# Fitting a helical minibinder to MsrB

This site on the peptide methionine sulfoxide reductase MsrB poses a problem of mixed chemistry. It is built mostly from loops, in which aromatic rings, a methionine and a proline lie among charged side chains and exposed backbone. A binder has to cover the nonpolar surfaces without stranding polar groups that would otherwise bond to water. Ours is a 70-residue minibinder that faces the site with two helices.

Target sequence: MADGKGDRSGAADGGKVERSDAEWRGELSTESYQVARCGGTERAFTGRYWNEKAAGTYHCVCCDAPLFRSEAKYDSGTGWPSFFQPIDESAVAEKVDRAHGMIRTESLCARCDAHLGHVFPDGPAPTGLRYCMNSASLRLEKDDD

Starting binder: MSAREEYIERMILFEMDEAREVLREAREELRELYKNGEADEEAVREIKRQIKLVKEYLKNLRRKLAKLQQ

Co-folded model of the target and the binder:
């Protein structure tokens, strides 16, 4: 009980964010919890951001860490928001995912381990990468002006 | 075909299977909306929109696969 309070206060300054499953469930919508904490995938073409064009920063829905800039977003034709790179090298972690009969690279929020989506090697220049993300794991903060 | 291209081929096939499952589920949802005779017009429009988009995505995946296999 007391340990959860300490973890939360320490994470605001760049450390890992750790919370209990019950705390995440209480703070997140049902859909965001199922995707970001439980590893689900939103259905293609149903999320908030697959066709979003506004300029801004996409944050982790769980811990609010900045993850992607709109300038890296592109139309992949897949029904999920897609980016060719994260906002910086430390924002997103990767993990091998062997589920569903295919080896993929899972993308995670580096700060709180939220499931974001997967990374594929069929993306555009300059990186050649497609970060295929769930809208349910993201929150857009639109730029002013 | 290179190792990278072989991975992308398997990825496309995987995505096509997922798209087919989404399409099957969406069509079943549409049938369920009509089954009770009380179809919500907005729900019907939304599911039909999703079906159209998934069909176009699947078509694009087929084209991408054909090009890769050339």
């Amino acid at each position: 009980m007391a340990d959860g309070k300490g973890d939360r206060s320490g994470a605001a300054d760049g450390g890992k964010v750790e919370r209990s499953d019950a705390e995440w469930r209480g703070e997140l919508s049902t859909e965001s919890y199922q995707v970001a904490r439980c590893g689900g995938t939103e259905r293609a073409f149903t999320g908030r951001y697959w066709n979003e064009k506004a300029a801004g920063t996409y944050h982790c829905v769980c811990c609010d860490a900045p993850l992607f800039r709109s300038e890296a977003k592109y139309d992949s034709g897949t029904g999920w928001p897609s980016f060719f790179q994260p906002i910086d090298e430390s924002a997103v972690a990767e993990k091998v995912d062997r589920a569903h009969g295919m080896i993929r690279t899972e993308s995670l929020c580096a700060r709180c381990d939220a499931h974001l989506g997967h990374v594929f090697p069929d993306g555009p220049a300059p990186t050649g990468l497609r970060y295929c993300m769930n809208s349910a794991s993201l929150r857009l903060e639109k730029d002013d002006d | 075909m290179s190792a990278r291209e072989e991975y992308i081929e398997r990825m496309i096939l995987f995505e096509m299977d997922e798209a087919r499952e989404v399409l099957r589920e969406a069509r079943e949802e549409l049938r369920e909306l009509y089954k009770n005779g009380e179809a919500d017009e907005e729900a019907v429009r939304e599911i039909k929109r999703q079906i159209k988009l998934v069909k176009e995505y699947l078509k694009n995946l087929r084209r991408k696969l054909a090009k890769l296999q050339q």

Nothing here has been measured: every structure and every effect on binding comes from computational prediction. Each mutant is made from the incumbent, the best design so far, and replaces it only if predicted to be better. All substitutions are in the binder.

## Helix 1 beside target M102 and P121

How does Y7E+I8L compare with the incumbent, the starting design, in predicted affinity?

Result: It falls far short. In the incumbent, binder Y7 lies against target M102 and P121 and hydrogen-bonds to the backbone of target I103, while binder I8 only grazes target P121 and D122. The mutant cannot be placed reliably. Trading a ring for a carboxylate on a nonpolar patch is a plausible cause, but the two substitutions are not separated.

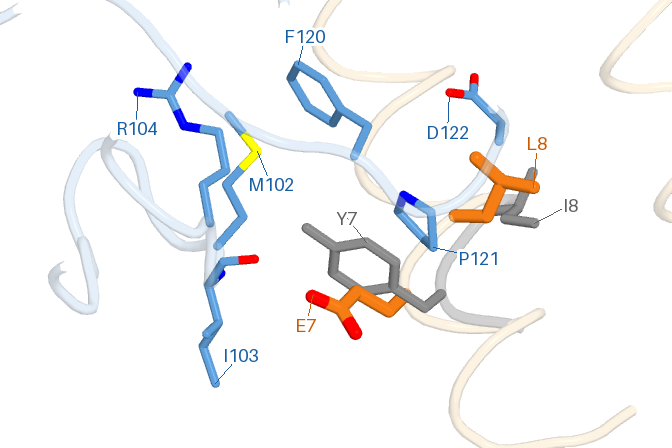
Y7E+I8L near target M102, I103, P121 and D122, with old side chains gray, new ones orange and target residues blue. The close-ups each come from a single predicted structure, whose polar contacts are dashed; only those that persist from model to model count as bonds in the text.

Rank Y7W against the incumbent: which is predicted to bind more strongly?

Result: The incumbent, by a wide margin. The model finds no dependable binding mode for the mutant. Tryptophan is aromatic but bulkier than tyrosine and lacks its hydroxyl, so the position probably needs tyrosine's particular shape and its bond to the target I103 backbone.

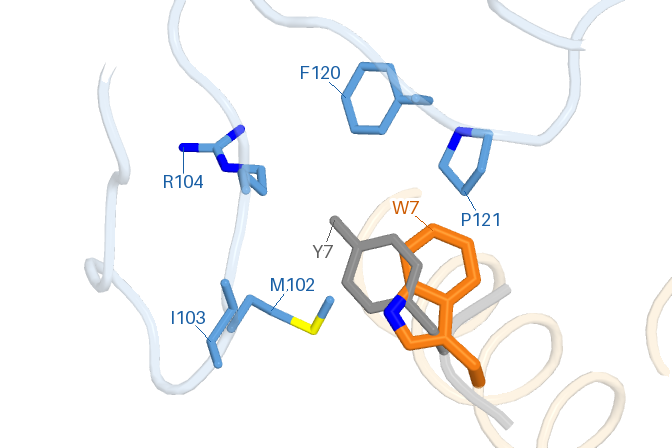
Y7W beside target M102, I103, F120 and P121.

## The patches around target F45 and P121

Is E25H+Y57E expected to bind more tightly than the incumbent?

Result: No; predicted binding is far weaker. The pair removes binder E25's salt bridge with target R43 and the ring that binder Y57 rests on target F45 and T78. Either loss could matter, and the modelled complex is too uncertain to tell them apart.

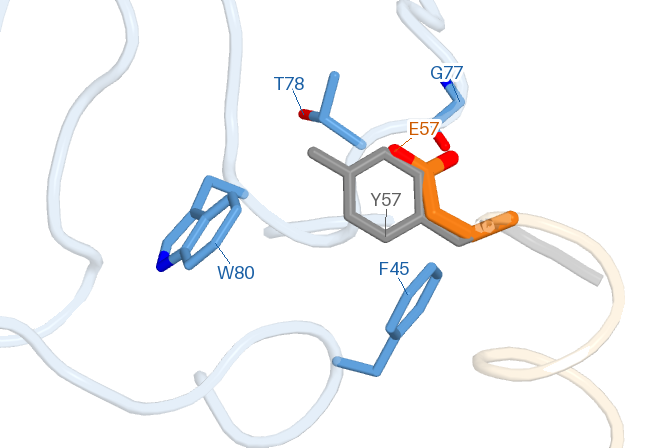
Y57E near target F45, G77, T78 and W80.

How does Y57W compare with the incumbent in predicted affinity?

Result: It outperforms the incumbent and takes its place. On helix 2, binder W57 keeps the tyrosine's contacts with target F45 and T78 and also reaches target A44 and W80. The broader ring probably covers more of this partly aromatic surface, shielding it from water.

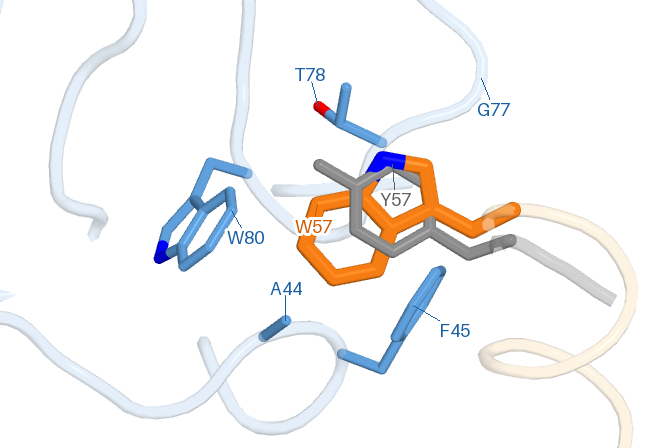
Y57W among target A44, F45, T78 and W80.

Which ranks higher in computed binding, R4Y+M11V or the incumbent?

Result: The mutant appears stronger, and both substitutions are carried forward alongside W57. Near the start of helix 1, binder Y4 retains the arginine's hydrogen bond to the target P121 backbone and adds contact with the proline itself, a common partner for aromatic rings. Binder V11 still meets target M102 and F120 but, unlike methionine, not D122. Binder I8 settles against target P121 and D122, while binder K64 loses its salt bridge to that aspartate. Closer packing around the proline may explain the gain, though neither substitution can be credited alone.

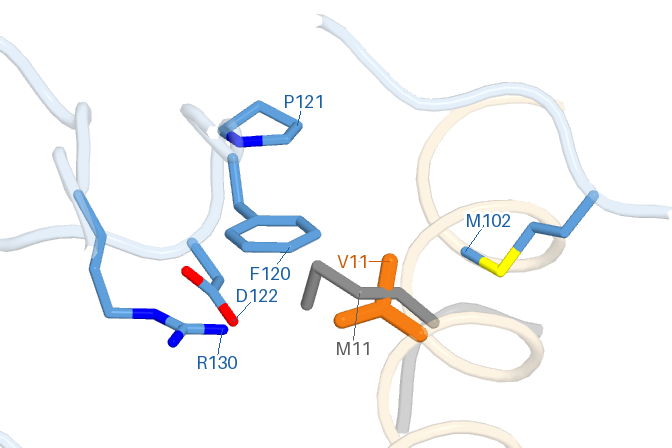
M11V near target M102, F120, P121 and D122.

Does V54Q bind more tightly than the new incumbent in the model?

Result: No; predicted binding is weaker. Binder position 54, on helix 2, touches target F45 before and after, so the contacts alone do not explain the drop. A compact hydrocarbon may suit the phenyl ring better than a flexible, polar amide does.

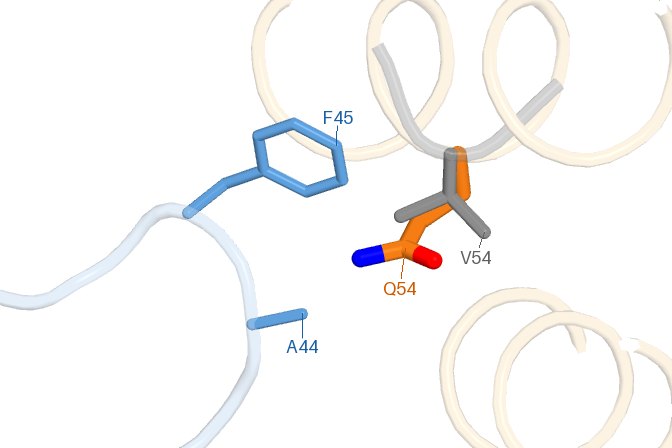
V54Q beside target A44 and F45.

Where does F14L+V54Q stand against the incumbent in predicted affinity?

Result: It falls well below. On helix 1, binder L14 meets the same target residues as the phenylalanine: H100, M102 and R104. Binder Q54 stays on target F45 and hydrogen-bonds to the target A44 backbone. Binder Q50 switches its hydrogen bond from target R43 to the target F45 backbone, and binder K64 regains its salt bridge. The drop exceeds that of V54Q alone, suggesting that F14L adds a cost in this combination despite the new polar contacts.

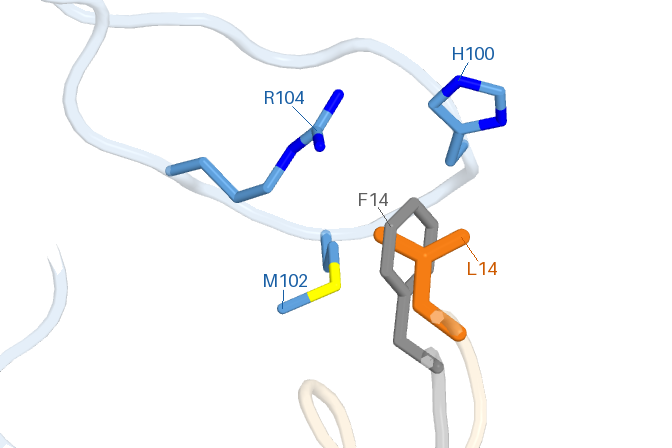
F14L against target H100, M102 and R104.

Rank L53V against the incumbent: which is expected to hold the target more strongly?

Result: The incumbent, by far. Binder L53, on helix 2, spans target F45 and W50, whereas the shorter valine reaches only F45. Binder Q50's bond to target R43 also disappears. Lost reach is a likely cause, and valine's branching near the backbone also suits a helix less well.

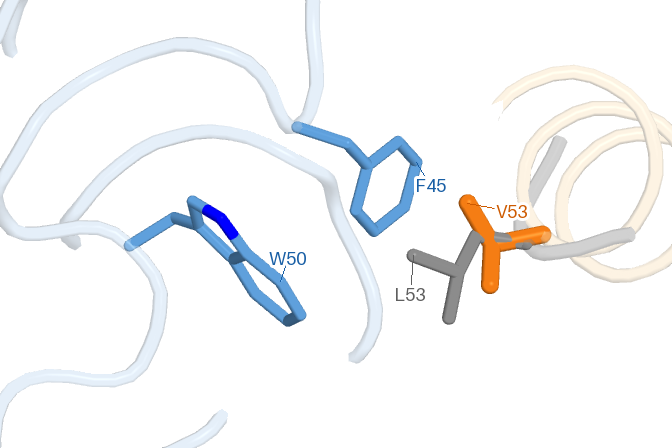
L53V beside target F45 and W50.

## Target R43 and the wider interface

Is E25Q+E29F predicted to bind more tightly than the incumbent?

Result: No; modelled binding is much weaker. On helix 1, binder E25 now only brushes target R43, while binder E29 forms a salt bridge with it. In the mutant, Q25 hydrogen-bonds to the arginine, but F29 finds no lasting partner, and binder V22 and Q50 lose their hold on R43. Removing two negative charges near a positive one probably hurts, though their shares are unknown.

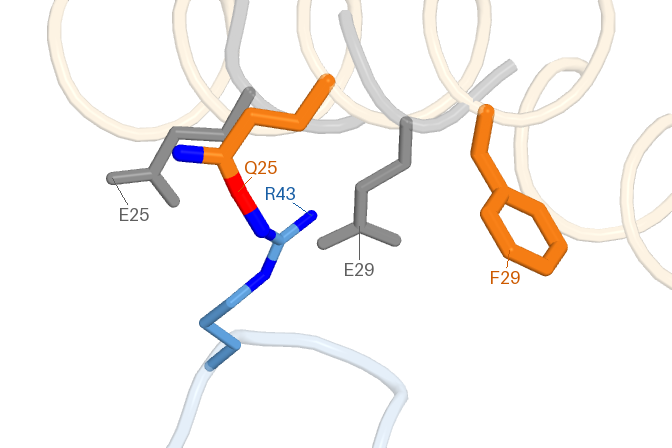
E25Q+E29F around target R43.

How does E18R+V54R compare with the incumbent in computed affinity?

Result: It falls far short. In the incumbent, binder E18 on helix 1 lies against target W80, and binder V54 against target F45. The mutant has no trustworthy placement. Long, positive side chains might crowd these rings or repel target R43, but that is conjecture, and either substitution could be responsible.

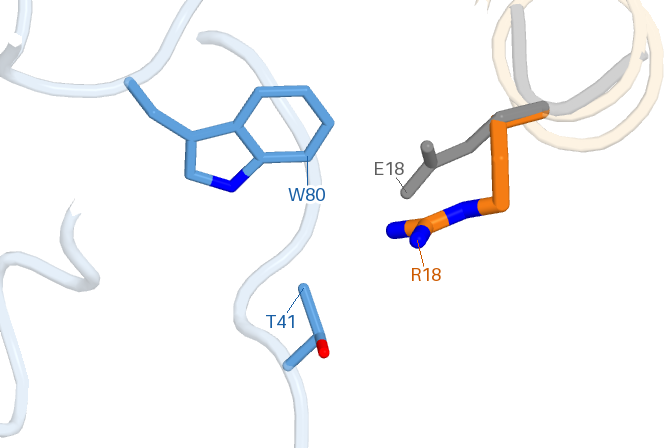
E18R near target T41 and W80, with the mutant laid onto the earlier design's pose.

Which is predicted to bind more strongly, F14L+Q50L or the incumbent?

Result: Neither; they look equivalent, so the incumbent stays. Binder L14 again meets target H100, M102 and R104. On helix 2, binder Q50 gives up its hydrogen bond to target R43 and its contact with T46, and the leucine lies against target R43 and F45 instead. Position 14 can therefore accept leucine in some settings, perhaps because new nonpolar contact at position 50 offsets a loss.

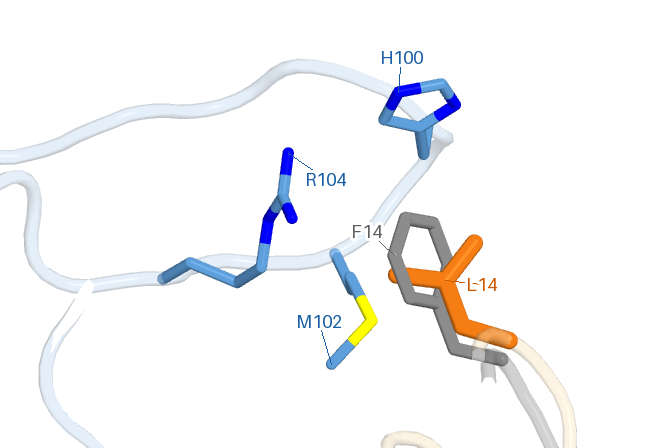
F14L next to target H100, M102 and R104.

Does the model have I47Y+K64R binding more tightly than the incumbent?

Result: No; predicted binding is essentially unchanged, and neither substitution is kept. Both sit on helix 2. Binder position 47 only skims target R43 with either side chain. Binder K64 hardly reaches target S76, whereas R64 forms a salt bridge with target D122. Meanwhile binder E29's bridge to target R43 is lost, so one ion pair may simply balance the other.

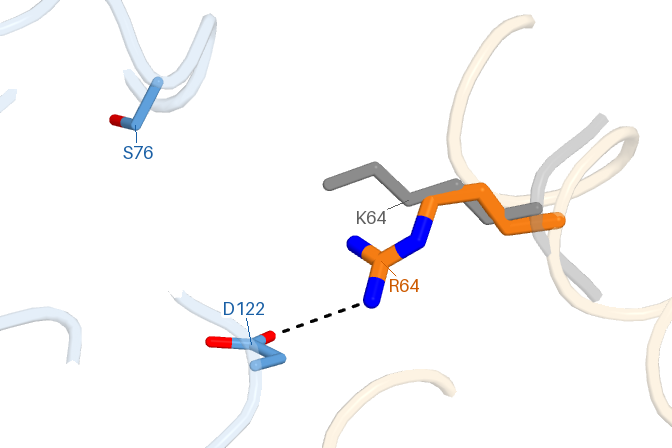
K64R near target S76 and D122.

How does E29N measure up to the incumbent in predicted affinity?

Result: It falls short. The shorter, neutral asparagine replaces a salt bridge to target R43 with a glancing contact. Binder Q50 also loses its bond to R43, and binder E15 comes close to the like-charged target D122. This single substitution suggests that a carboxylate at position 29 is useful.

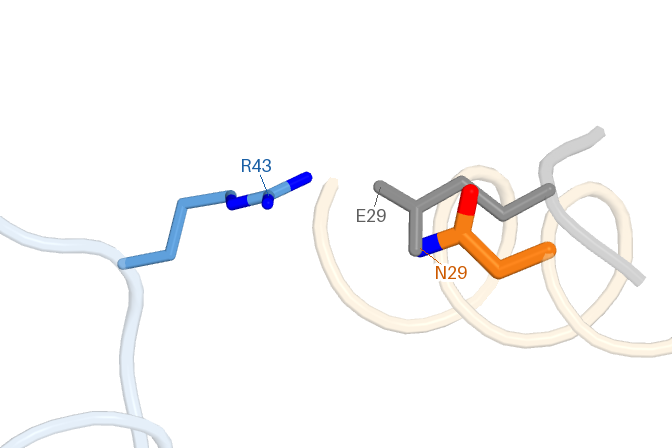
E29N beside target R43.

Rank V22D against the incumbent: which has the stronger computed binding?

Result: Neither stands out, and the incumbent remains. Binder V22 on helix 1 leans on target R43, while the aspartate only grazes target R43 and A44. It forms no salt bridge, so an opposite charge nearby is apparently not enough. Binder Q50's bond to R43 vanishes without a net penalty, suggesting that it is dispensable.

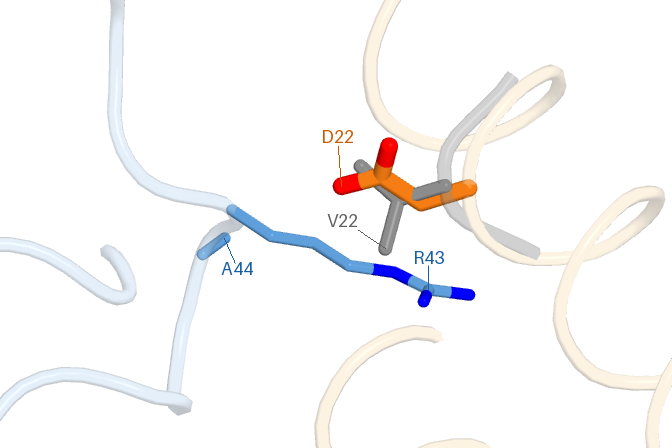
V22D near target R43 and A44.

## Helix 2 and the target's aromatic loops

Is W57L expected to bind more tightly than the incumbent?

Result: No; predicted binding is weaker. Binder L57 keeps target F45 and T78 but loses A44 and W80, the very contacts that tryptophan adds over tyrosine. This supports the inference that breadth matters here as well as nonpolar character.

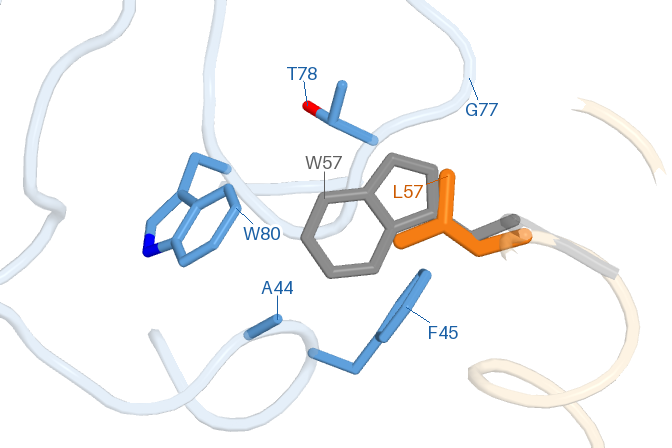
W57L among target A44, F45, T78 and W80.

How does E18K+Q50R compare with the incumbent in modelled affinity?

Result: It is far weaker in the prediction. Binder K18 loses the glutamate's contact with target W80 and finds no stable replacement. Binder R50 touches target F45 instead of R43 and T46. Binder V22 also leaves target R43, and binder W57 leaves target A44. Added positive charge near the target's arginine is a plausible cause, although neither substitution is tested alone.

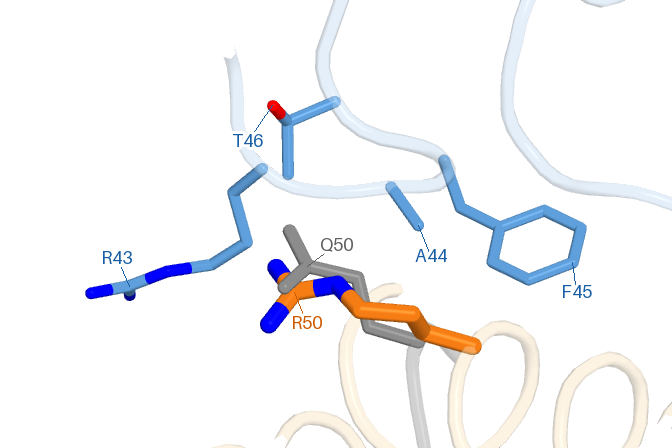
Q50R near target R43, A44, F45 and T46.

Which does the prediction favor, L53F+W57S or the incumbent?

Result: The incumbent, by a large margin. Binder F53 meets target F45 and W50 as leucine does. Binder S57 keeps target F45 and hydrogen-bonds to the target G77 backbone, but abandons A44, T78 and W80. Elsewhere, binder Y7 loses target M102, binder F14 loses target R104, and binder E18 replaces E29 in the salt bridge to target R43. Loss of the large ring is the likelier cause, though this pair cannot establish that.

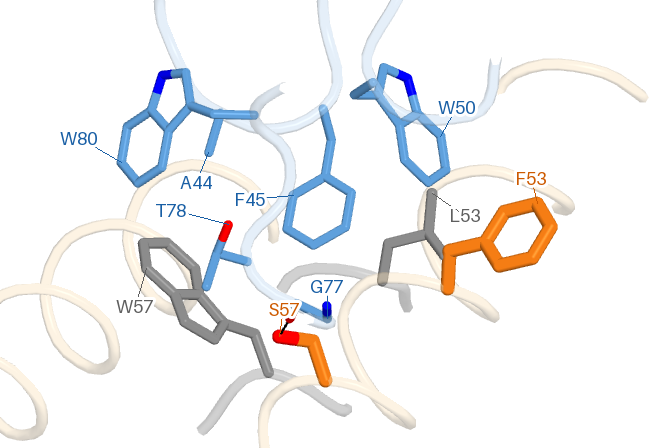
L53F+W57S among target F45, W50, G77, T78 and W80.

Is L53F alone predicted to bind more tightly than the incumbent?

Result: No; computed binding is essentially unchanged, and leucine is retained. Both side chains span target F45 and W50, which valine fails to do, so reach seems to matter more than aromaticity. This also points to W57S as the main source of the previous mutant's drop.

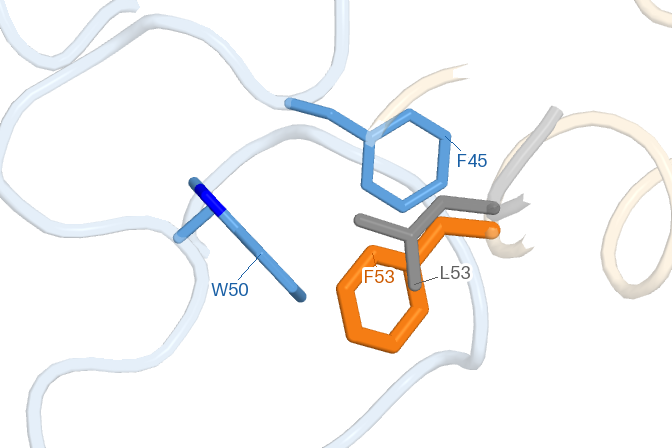
L53F beside target F45 and W50.

## The whole interface

The best design overall carries R4Y+M11V+Y57W. It is predicted to bind far better than the starting design, with a confidently modelled interface.

Final binder: MSAYEEYIERVILFEMDEAREVLREAREELRELYKNGEADEEAVREIKRQIKLVKEWLKNLRRKLAKLQQ

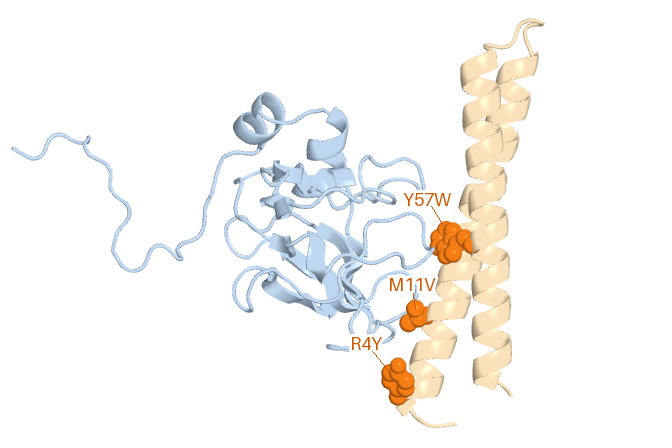
The final complex, with the target pale blue, the binder pale orange and side chains that differ from the start as orange spheres.

The predictions favor a binder that covers two largely nonpolar patches. On helix 1, keep Y7 against target M102 and P121, bonded to the I103 backbone; even tryptophan is a poor substitute. Binder Y4 and V11 are favored as a pair. Binder F14 is the safer choice beside target H100, M102 and R104, since leucine's effect depends on the accompanying substitution.

On helix 2, the predictions favor tryptophan at binder position 57, reaching target A44, F45, T78 and W80. Position 53 needs leucine or phenylalanine to span target F45 and W50, and position 54 does better with valine than with glutamine. Nearby, binder E29 supplies the preferred negative partner for target R43, while position 22 accepts valine or aspartate.

Avoid shrinking binder positions 53 and 57, removing the charge at 29, or placing polar side chains at 54. Be wary of positive residues at 18 and 50, although that evidence comes only from paired substitutions. In these models, a new hydrogen bond or salt bridge is no guarantee of improvement, and both gains come with fuller coverage of the target's nonpolar surface.